User: The target is an HTH arsR-type domain-containing protein from Bacillota, and the design is a 91-residue minibinder.

Target sequence: MSEHREEINRLAEEFESCQKILLALGDENRQHLMLEMMRMEHCGGTRVGAITEKTNLSRPAVSHHIQILKEAGILKMRREGTKNYYYFDANFEAMNRLIQMLEHARSIMERLPDRSGIK

Starting design: SDEEAGRLLARIAIAVGRLAFAFIVVGYRLTLATGDRRAGFERAASLARDLIEIVDRLLERIDDEEVRRQLREAKRNLERMLGIVEAEIAS

The predicted pose of the binder on its target:
Amino acid sequence: MSEHREEINRLAEEFESCQKILLALGDENRQHLMLEMMRMEHCGGTRVGAITEKTNLSRPAVSHHIQILKEAGILKMRREGTKNYYYFDANFEAMNRLIQMLEHARSIMERLPDRSGIK
Amino acid sequence: SDEEAGRLLARIAIAVGRLAFAFIVVGYRLTLATGDRRAGFERAASLARDLIEIVDRLLERIDDEEVRRQLREAKRNLERMLGIVEAEIAS
Repeated sequence: MSEHREEINRLAEEFESCQKILLALGDENRQHLMLEMMRMEHCGGTRVGAITEKTNLSRPAVSHHIQILKEAGILKMRREGTKNYYYFDANFEAMNRLIQMLEHARSIMERLPDRSGIK
Repeated sequence: SDEEAGRLLARIAIAVGRLAFAFIVVGYRLTLATGDRRAGFERAASLARDLIEIVDRLLERIDDEEVRRQLREAKRNLERMLGIVEAEIAS
């Protein structure tokens, strides 16, 4: 009983830790921006100006969405002189947490009894 | 309890299913990590299929019609996104 409750609580904490990344992914304009960045992928990253050219968004709106993605751990920035380049985080701990949470959810589901009448 | 676990799993499936775009991001992220685009999107497809299976099992266990409606909507979104991911694999 207490171990089962502790495991449920741990999954709930993992889900809560994913809320920032789930919110970051939930905006239609931001989704479009991410797809364009994936298509423009270069080893060194992408500048706001290049992203603005490919989207139907103003430069301030693009910068705003990029900041949200950076704070969510989806994007990183590197500086080269006065230029800022944005790129997807290869080690993306936020996405790892999402993957791990989903795997944990599956394992709990596998252990639930058949037909329990859950409401 | 089993009931609490089921409710949490339903909340997770509904939240992630509504944002099925996340699986495209997972596939792309795994591509960057391994250098293997096909393997990355195959892993994303596997995760999406796992979540669909969770939804199917929850629909067998949950009686609340509003929760069931949201689970069916989540499943439809996941199936649509899985088709897109699988198209990326097939090139």

How does the binder sit?

Expert: Three binder helices meet a largely helical, hydrophobic surface. Helix 1 lies along target I8, L11 and F15, helix 2 covers target M34, M38, F88 and M95, and helix 3 runs past target E103, R106 and M109. Every structure and outcome here is computed, and none comes from an experiment. Each variant is compared with the parent, meaning the best design so far.

User: Binder R61, in helix 3, hydrogen-bonds to the backbone of target P113 and touches I118. What does R61->L do?

Expert: It is predicted to be deleterious. Leucine rests against target R115 and I118, but its side chain cannot donate a hydrogen bond, which probably loosens this end of the helix.

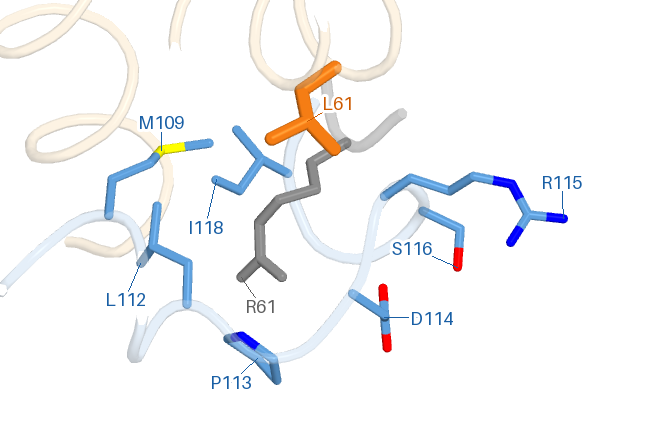
R61->L is shown with the old side chain in gray, the new one in orange, and target residues including P113, R115 and I118 in blue. Here and below, any dashes link polar atoms that lie close in one sampled model; some don't hold up in repeat predictions, and the text doesn't count them.

User: In helix 2, V25 contacts target M34 and M95. How does V25->N fare?

Expert: This replacement is expected to reduce affinity. Asparagine meets target L35 and M38 instead, and binder Y28 loses target F88. A polar amide is likely costly to bury among these nonpolar side chains.

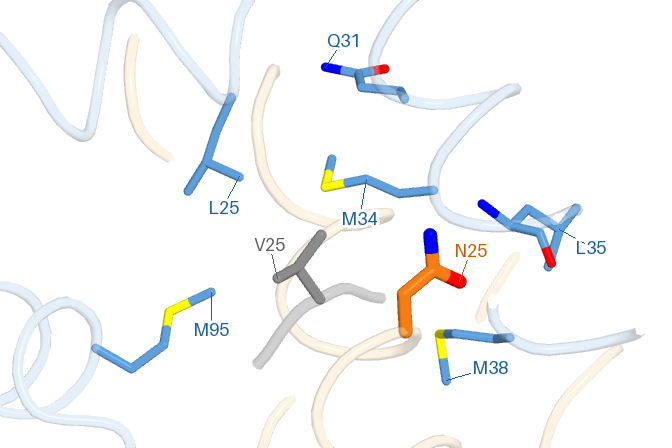
V25->N is shown among target M34, L35, M38 and M95.

User: Binder Y28, further along, lies against target M38 and F88 and hydrogen-bonds to E41. What about Y28->S?

Expert: The variant is predicted to be deleterious. Serine retains only target M38, apparently too short to reach the other two partners. Salt bridges also rearrange around binder helix 3, so the effect may not be purely local.

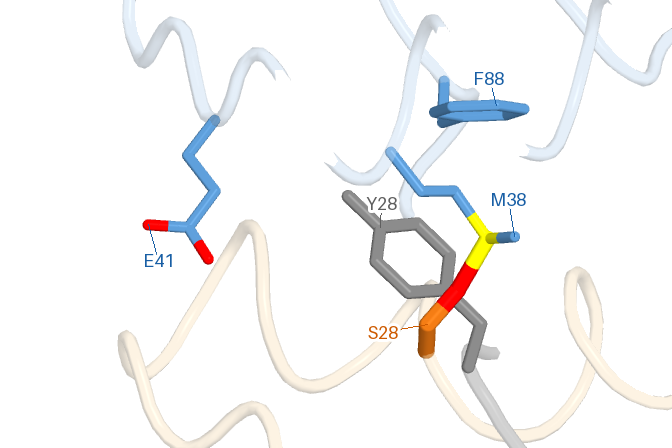
Y28->S appears beside target M38, E41 and F88.

User: D2, at the start of binder helix 1, touches target L112 and P113. And D2->F?

Expert: Affinity is expected to fall. Phenylalanine has the same partners, while binder F21 loses target M34. The local contacts don't explain the result, though aspartate generally suits the beginning of a helix.

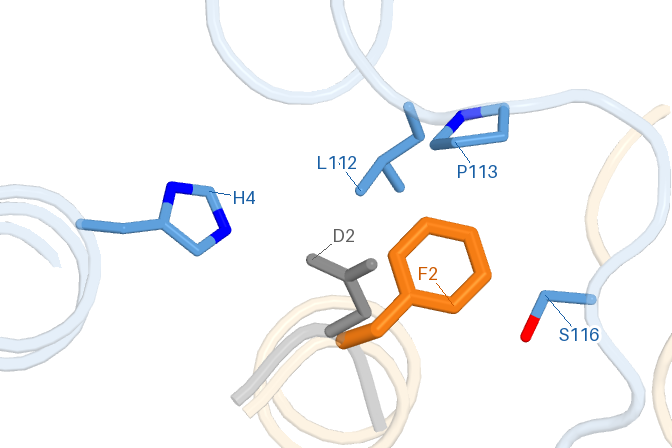
D2->F is drawn with target H4, L112 and P113.

User: Back at binder Y28, with its target partners M38, F88 and E41, what does Y28->I give?

Expert: It is predicted to be deleterious. Isoleucine keeps target M38 and F88 but gives up the hydrogen bond to E41. Hydrophobic contact alone seems an incomplete substitute for tyrosine's ring and hydroxyl.

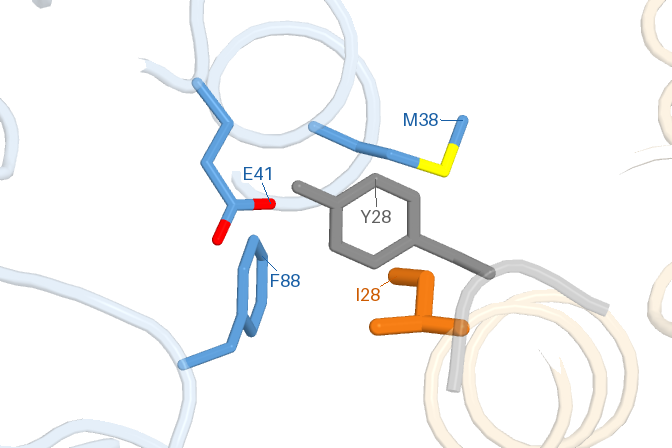
Y28->I is shown near target M38, E41 and F88.

User: R43, in binder helix 3, forms a salt bridge with target E103. What happens with R43->M?

Expert: The replacement is expected to reduce affinity. Methionine finds no lasting partner on the target. Other contacts come and go, including a new salt bridge from binder R11 to target E16, but they apparently fail to offset the lost charge pair.

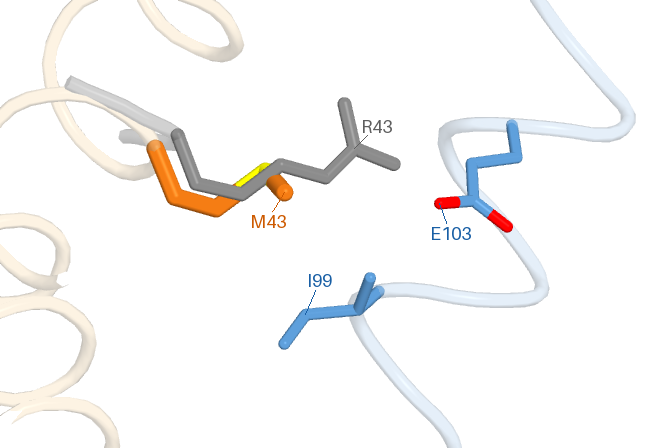
R43->M is drawn with target I99 and E103.

User: And R43->N, which puts a polar side chain in place of that same partner of target E103?

Expert: That is also predicted to be deleterious. Asparagine makes no persistent target contact, although binder R11 gains target F15. Together, the two variants suggest that this position needs arginine's charge and reach.

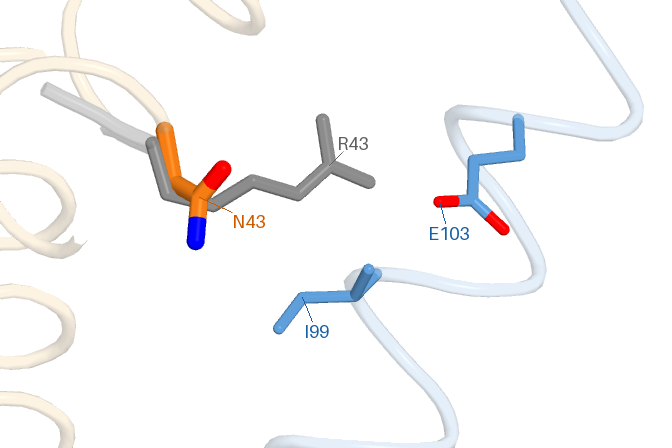
R43->N appears near target I99 and E103.

User: The binder's first residue, S1, makes a backbone hydrogen bond to target H4. How about S1->Y?

Expert: Reduced affinity is expected. Tyrosine leans on target H4 without the hydrogen bond, and binder F21 loses target M34 and L35. A bulky ring at the chain's end may be a poor trade for that polar contact.

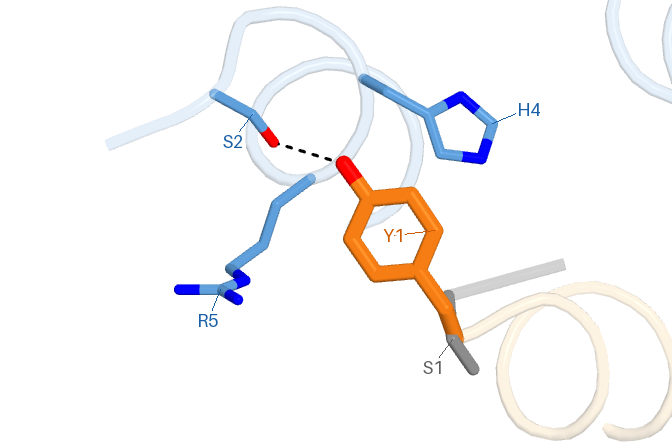
S1->Y is shown with target S2, H4 and R5.

User: L9, in binder helix 1, sits against target A105 and M109. What does L9->V do?

Expert: It is predicted to be deleterious. Valine reaches both residues, but binder R57 no longer lies against target M109. The shorter side chain probably fills the space less well, and valine is less favorable in helices.

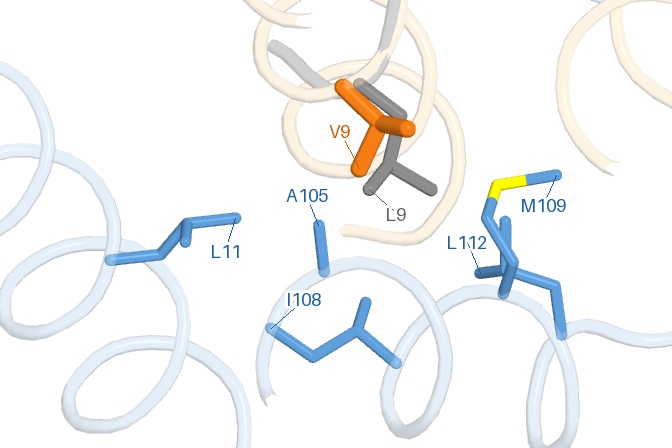
L9->V is drawn among target A105, I108 and M109.

User: Binder R29, in helix 2, rests on target F92. What is the outcome of R29->P?

Expert: The variant is expected to reduce affinity. Proline still touches target F92, but binder F21 parts from target M34 and L35. Lacking a backbone amide hydrogen, proline may distort the helix that carries these contacts.

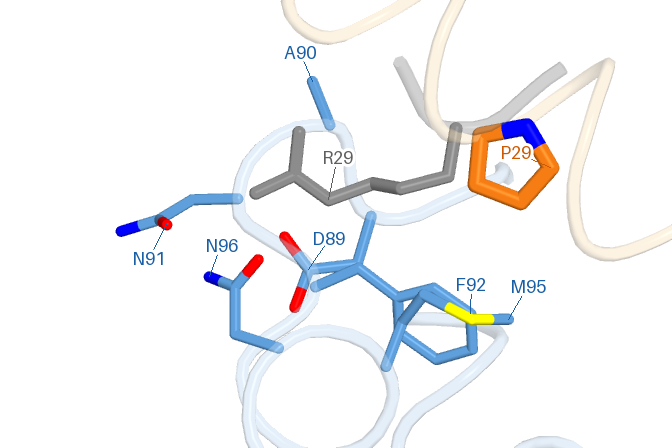
R29->P is shown near target A90, F92 and M95.

User: V16, in binder helix 1, contacts target L102. What about V16->W?

Expert: This one is predicted to be deleterious. Tryptophan meets target L98 and M101 instead, while binder L47 shifts from target I99 to L102. The large ring plausibly crowds a region already well fitted.

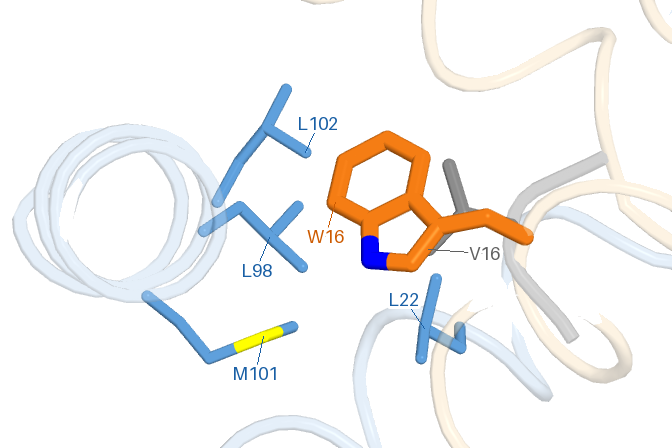
V16->W appears among target L22, L98, M101 and L102.

User: Binder A33, in helix 2, has no consistent contact with the target. How does A33->M compare?

Expert: It is predicted to be neutral, so the parent stays. The methionine and binder L32 both reach target A90, but these contacts at the rim seem to add little.

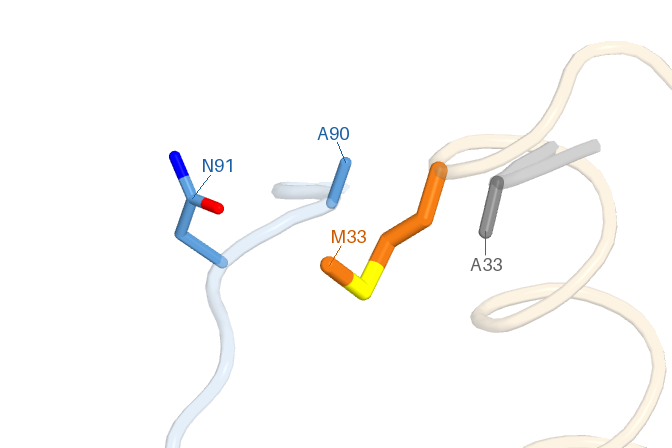
A33->M is drawn beside target A90 and N91.

User: L47, in binder helix 3, touches target I99. And L47->E?

Expert: Affinity is expected to drop. Glutamate forms a salt bridge with target R106 and leaves I99. Since that arginine already pairs with binder D50, a second acid may not repay the lost hydrophobic contact.

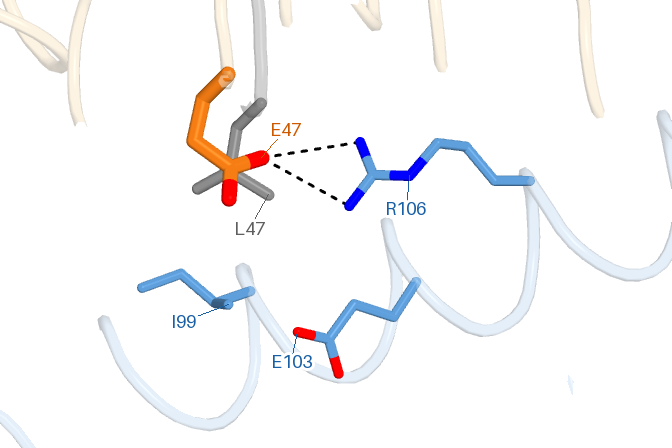
L47->E is shown with target I99, E103 and R106.

User: Returning to binder R29, against target F92, what does R29->T do?

Expert: It is predicted to be beneficial, and this variant becomes the parent. Threonine keeps target F92. Binder A5, I24 and L30 gain target L112, M38 and I99, respectively, while binder V25 loses target M34. A compact side chain may let the helix settle closer while, unlike proline, preserving its backbone hydrogen bonds.

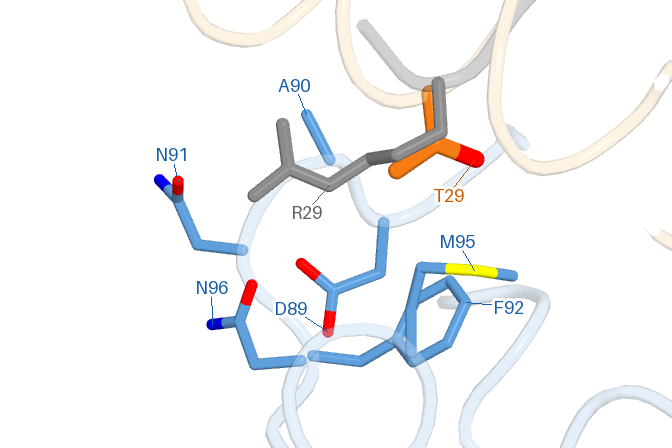
R29->T is drawn near target A90, F92 and M95.

User: In this parent, I24 of binder helix 2 touches target M38. What about I24->Y?

Expert: The replacement is expected to enhance affinity and is carried forward. Tyrosine spans target L35 and M38, and binder V25 regains target M34, though binder L30 loses target I99. The ring probably covers more of this nonpolar patch.

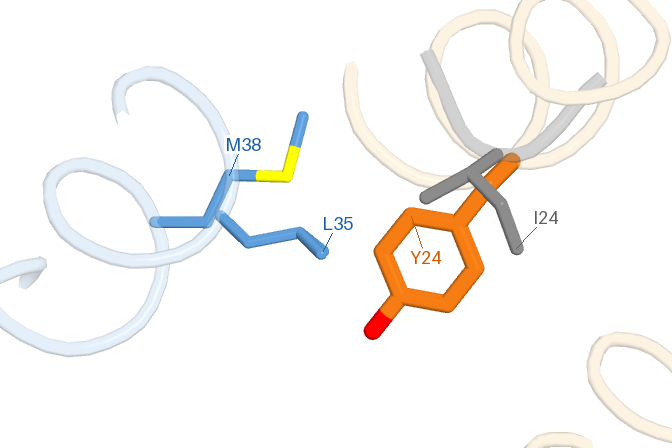
I24->Y appears beside target L35 and M38.

User: Binder E60, in helix 3, lies close to the likewise negative target D114. How does E60->W fare?

Expert: It is predicted to be neutral and is not kept. Tryptophan removes the like-charge pairing and contacts target R115 and S116. This target loop may be too exposed or mobile for either change to matter much.

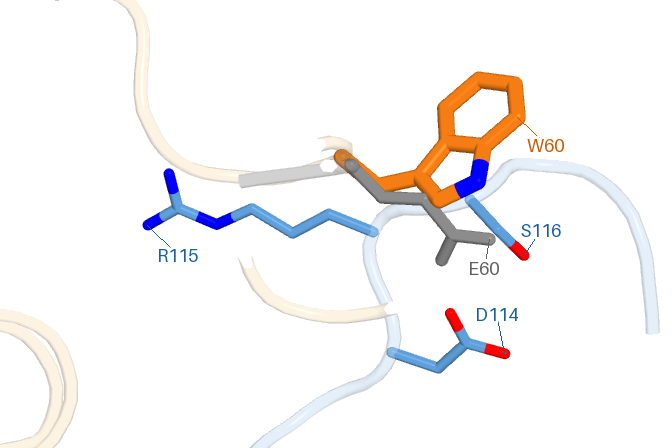
E60->W is shown with target D114, R115 and S116.

User: L19, in the loop between binder helices 1 and 2, touches target L22 and G26. What does L19->S give?

Expert: Enhanced affinity is expected, making this the new parent. Serine hydrogen-bonds to the backbone of target L22 and nestles against L22 and L25. Binder V16 loses target L102, and binder R57 loses a hydrogen bond to the target backbone, but anchoring the turn with a small hydroxyl side chain likely outweighs both.

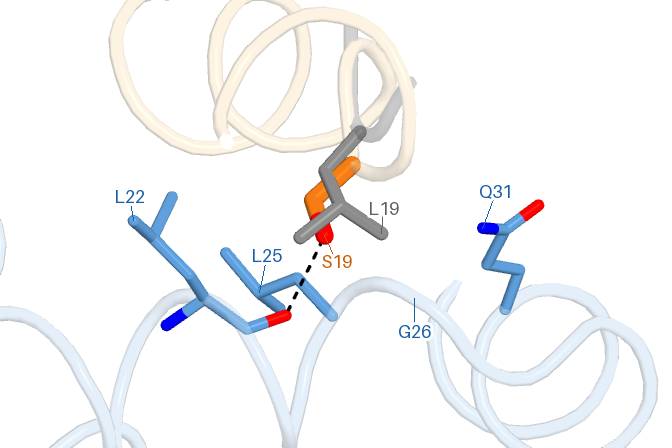
L19->S is drawn among target L22, L25, G26 and Q31.

User: Binder Y28 now contacts target M38 and F88, without the bond to E41. What does Y28->I do in this parent?

Expert: It is predicted to be deleterious. Isoleucine holds no stable target contact here, and binder F21, Y24 and V25 lose target Q31, L35 and M34, respectively. This suggests that tyrosine's size and shape matter even without its hydrogen bond.

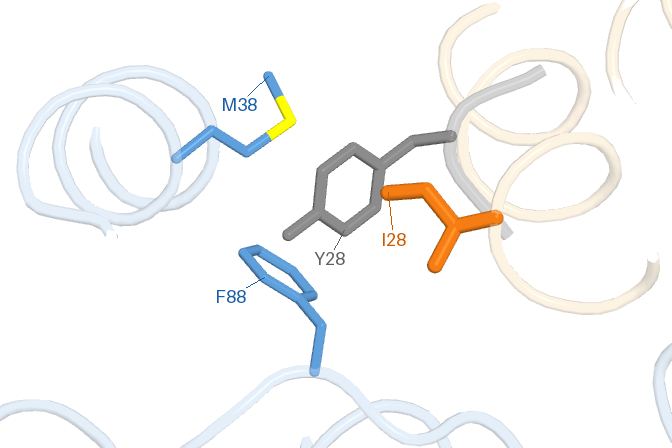
Y28->I is shown beside target M38 and F88.

User: Which design is best overall?

Expert: The one carrying L19->S + I24->Y + R29->T. It is predicted to bind far better than the starting design, and its interface is modelled with confidence.

Final design: SDEEAGRLLARIAIAVGRSAFAFYVVGYTLTLATGDRRAGFERAASLARDLIEIVDRLLERIDDEEVRRQLREAKRNLERMLGIVEAEIAS

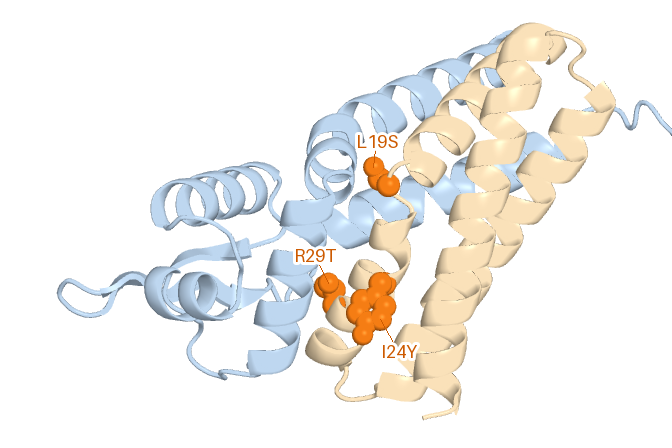
The whole final complex is shown with the target in pale blue, the binder in pale orange, and side chains that differ from the start as orange spheres.

User: What does this target want from a binder?

Expert: The predictions favor a broad hydrophobic face with a few well-placed polar anchors. On binder helix 2, that means aromatic F21, Y24 and Y28 over target M34, L35, M38 and F88, a nonpolar V25, and a compact T29 against target F92 and M95. On helix 1, they favor leucine over valine at position 9 and valine over tryptophan at 16, with binder L8 and I12 covering the patch around target L11.

The favored anchors are a small hydrogen-bond donor at binder position 19 for the backbone of target L22, arginine at 43 for target E103, and arginine at 61 for the backbone of target P113.

In the binder, the predictions disfavor proline within helix 2, polar replacements at 25 or 47, smaller side chains at 28, uncharged ones at 43 or 61, and aromatic rings at the first two positions. Extra bulk at 33 or 60 adds contacts with no expected gain in affinity.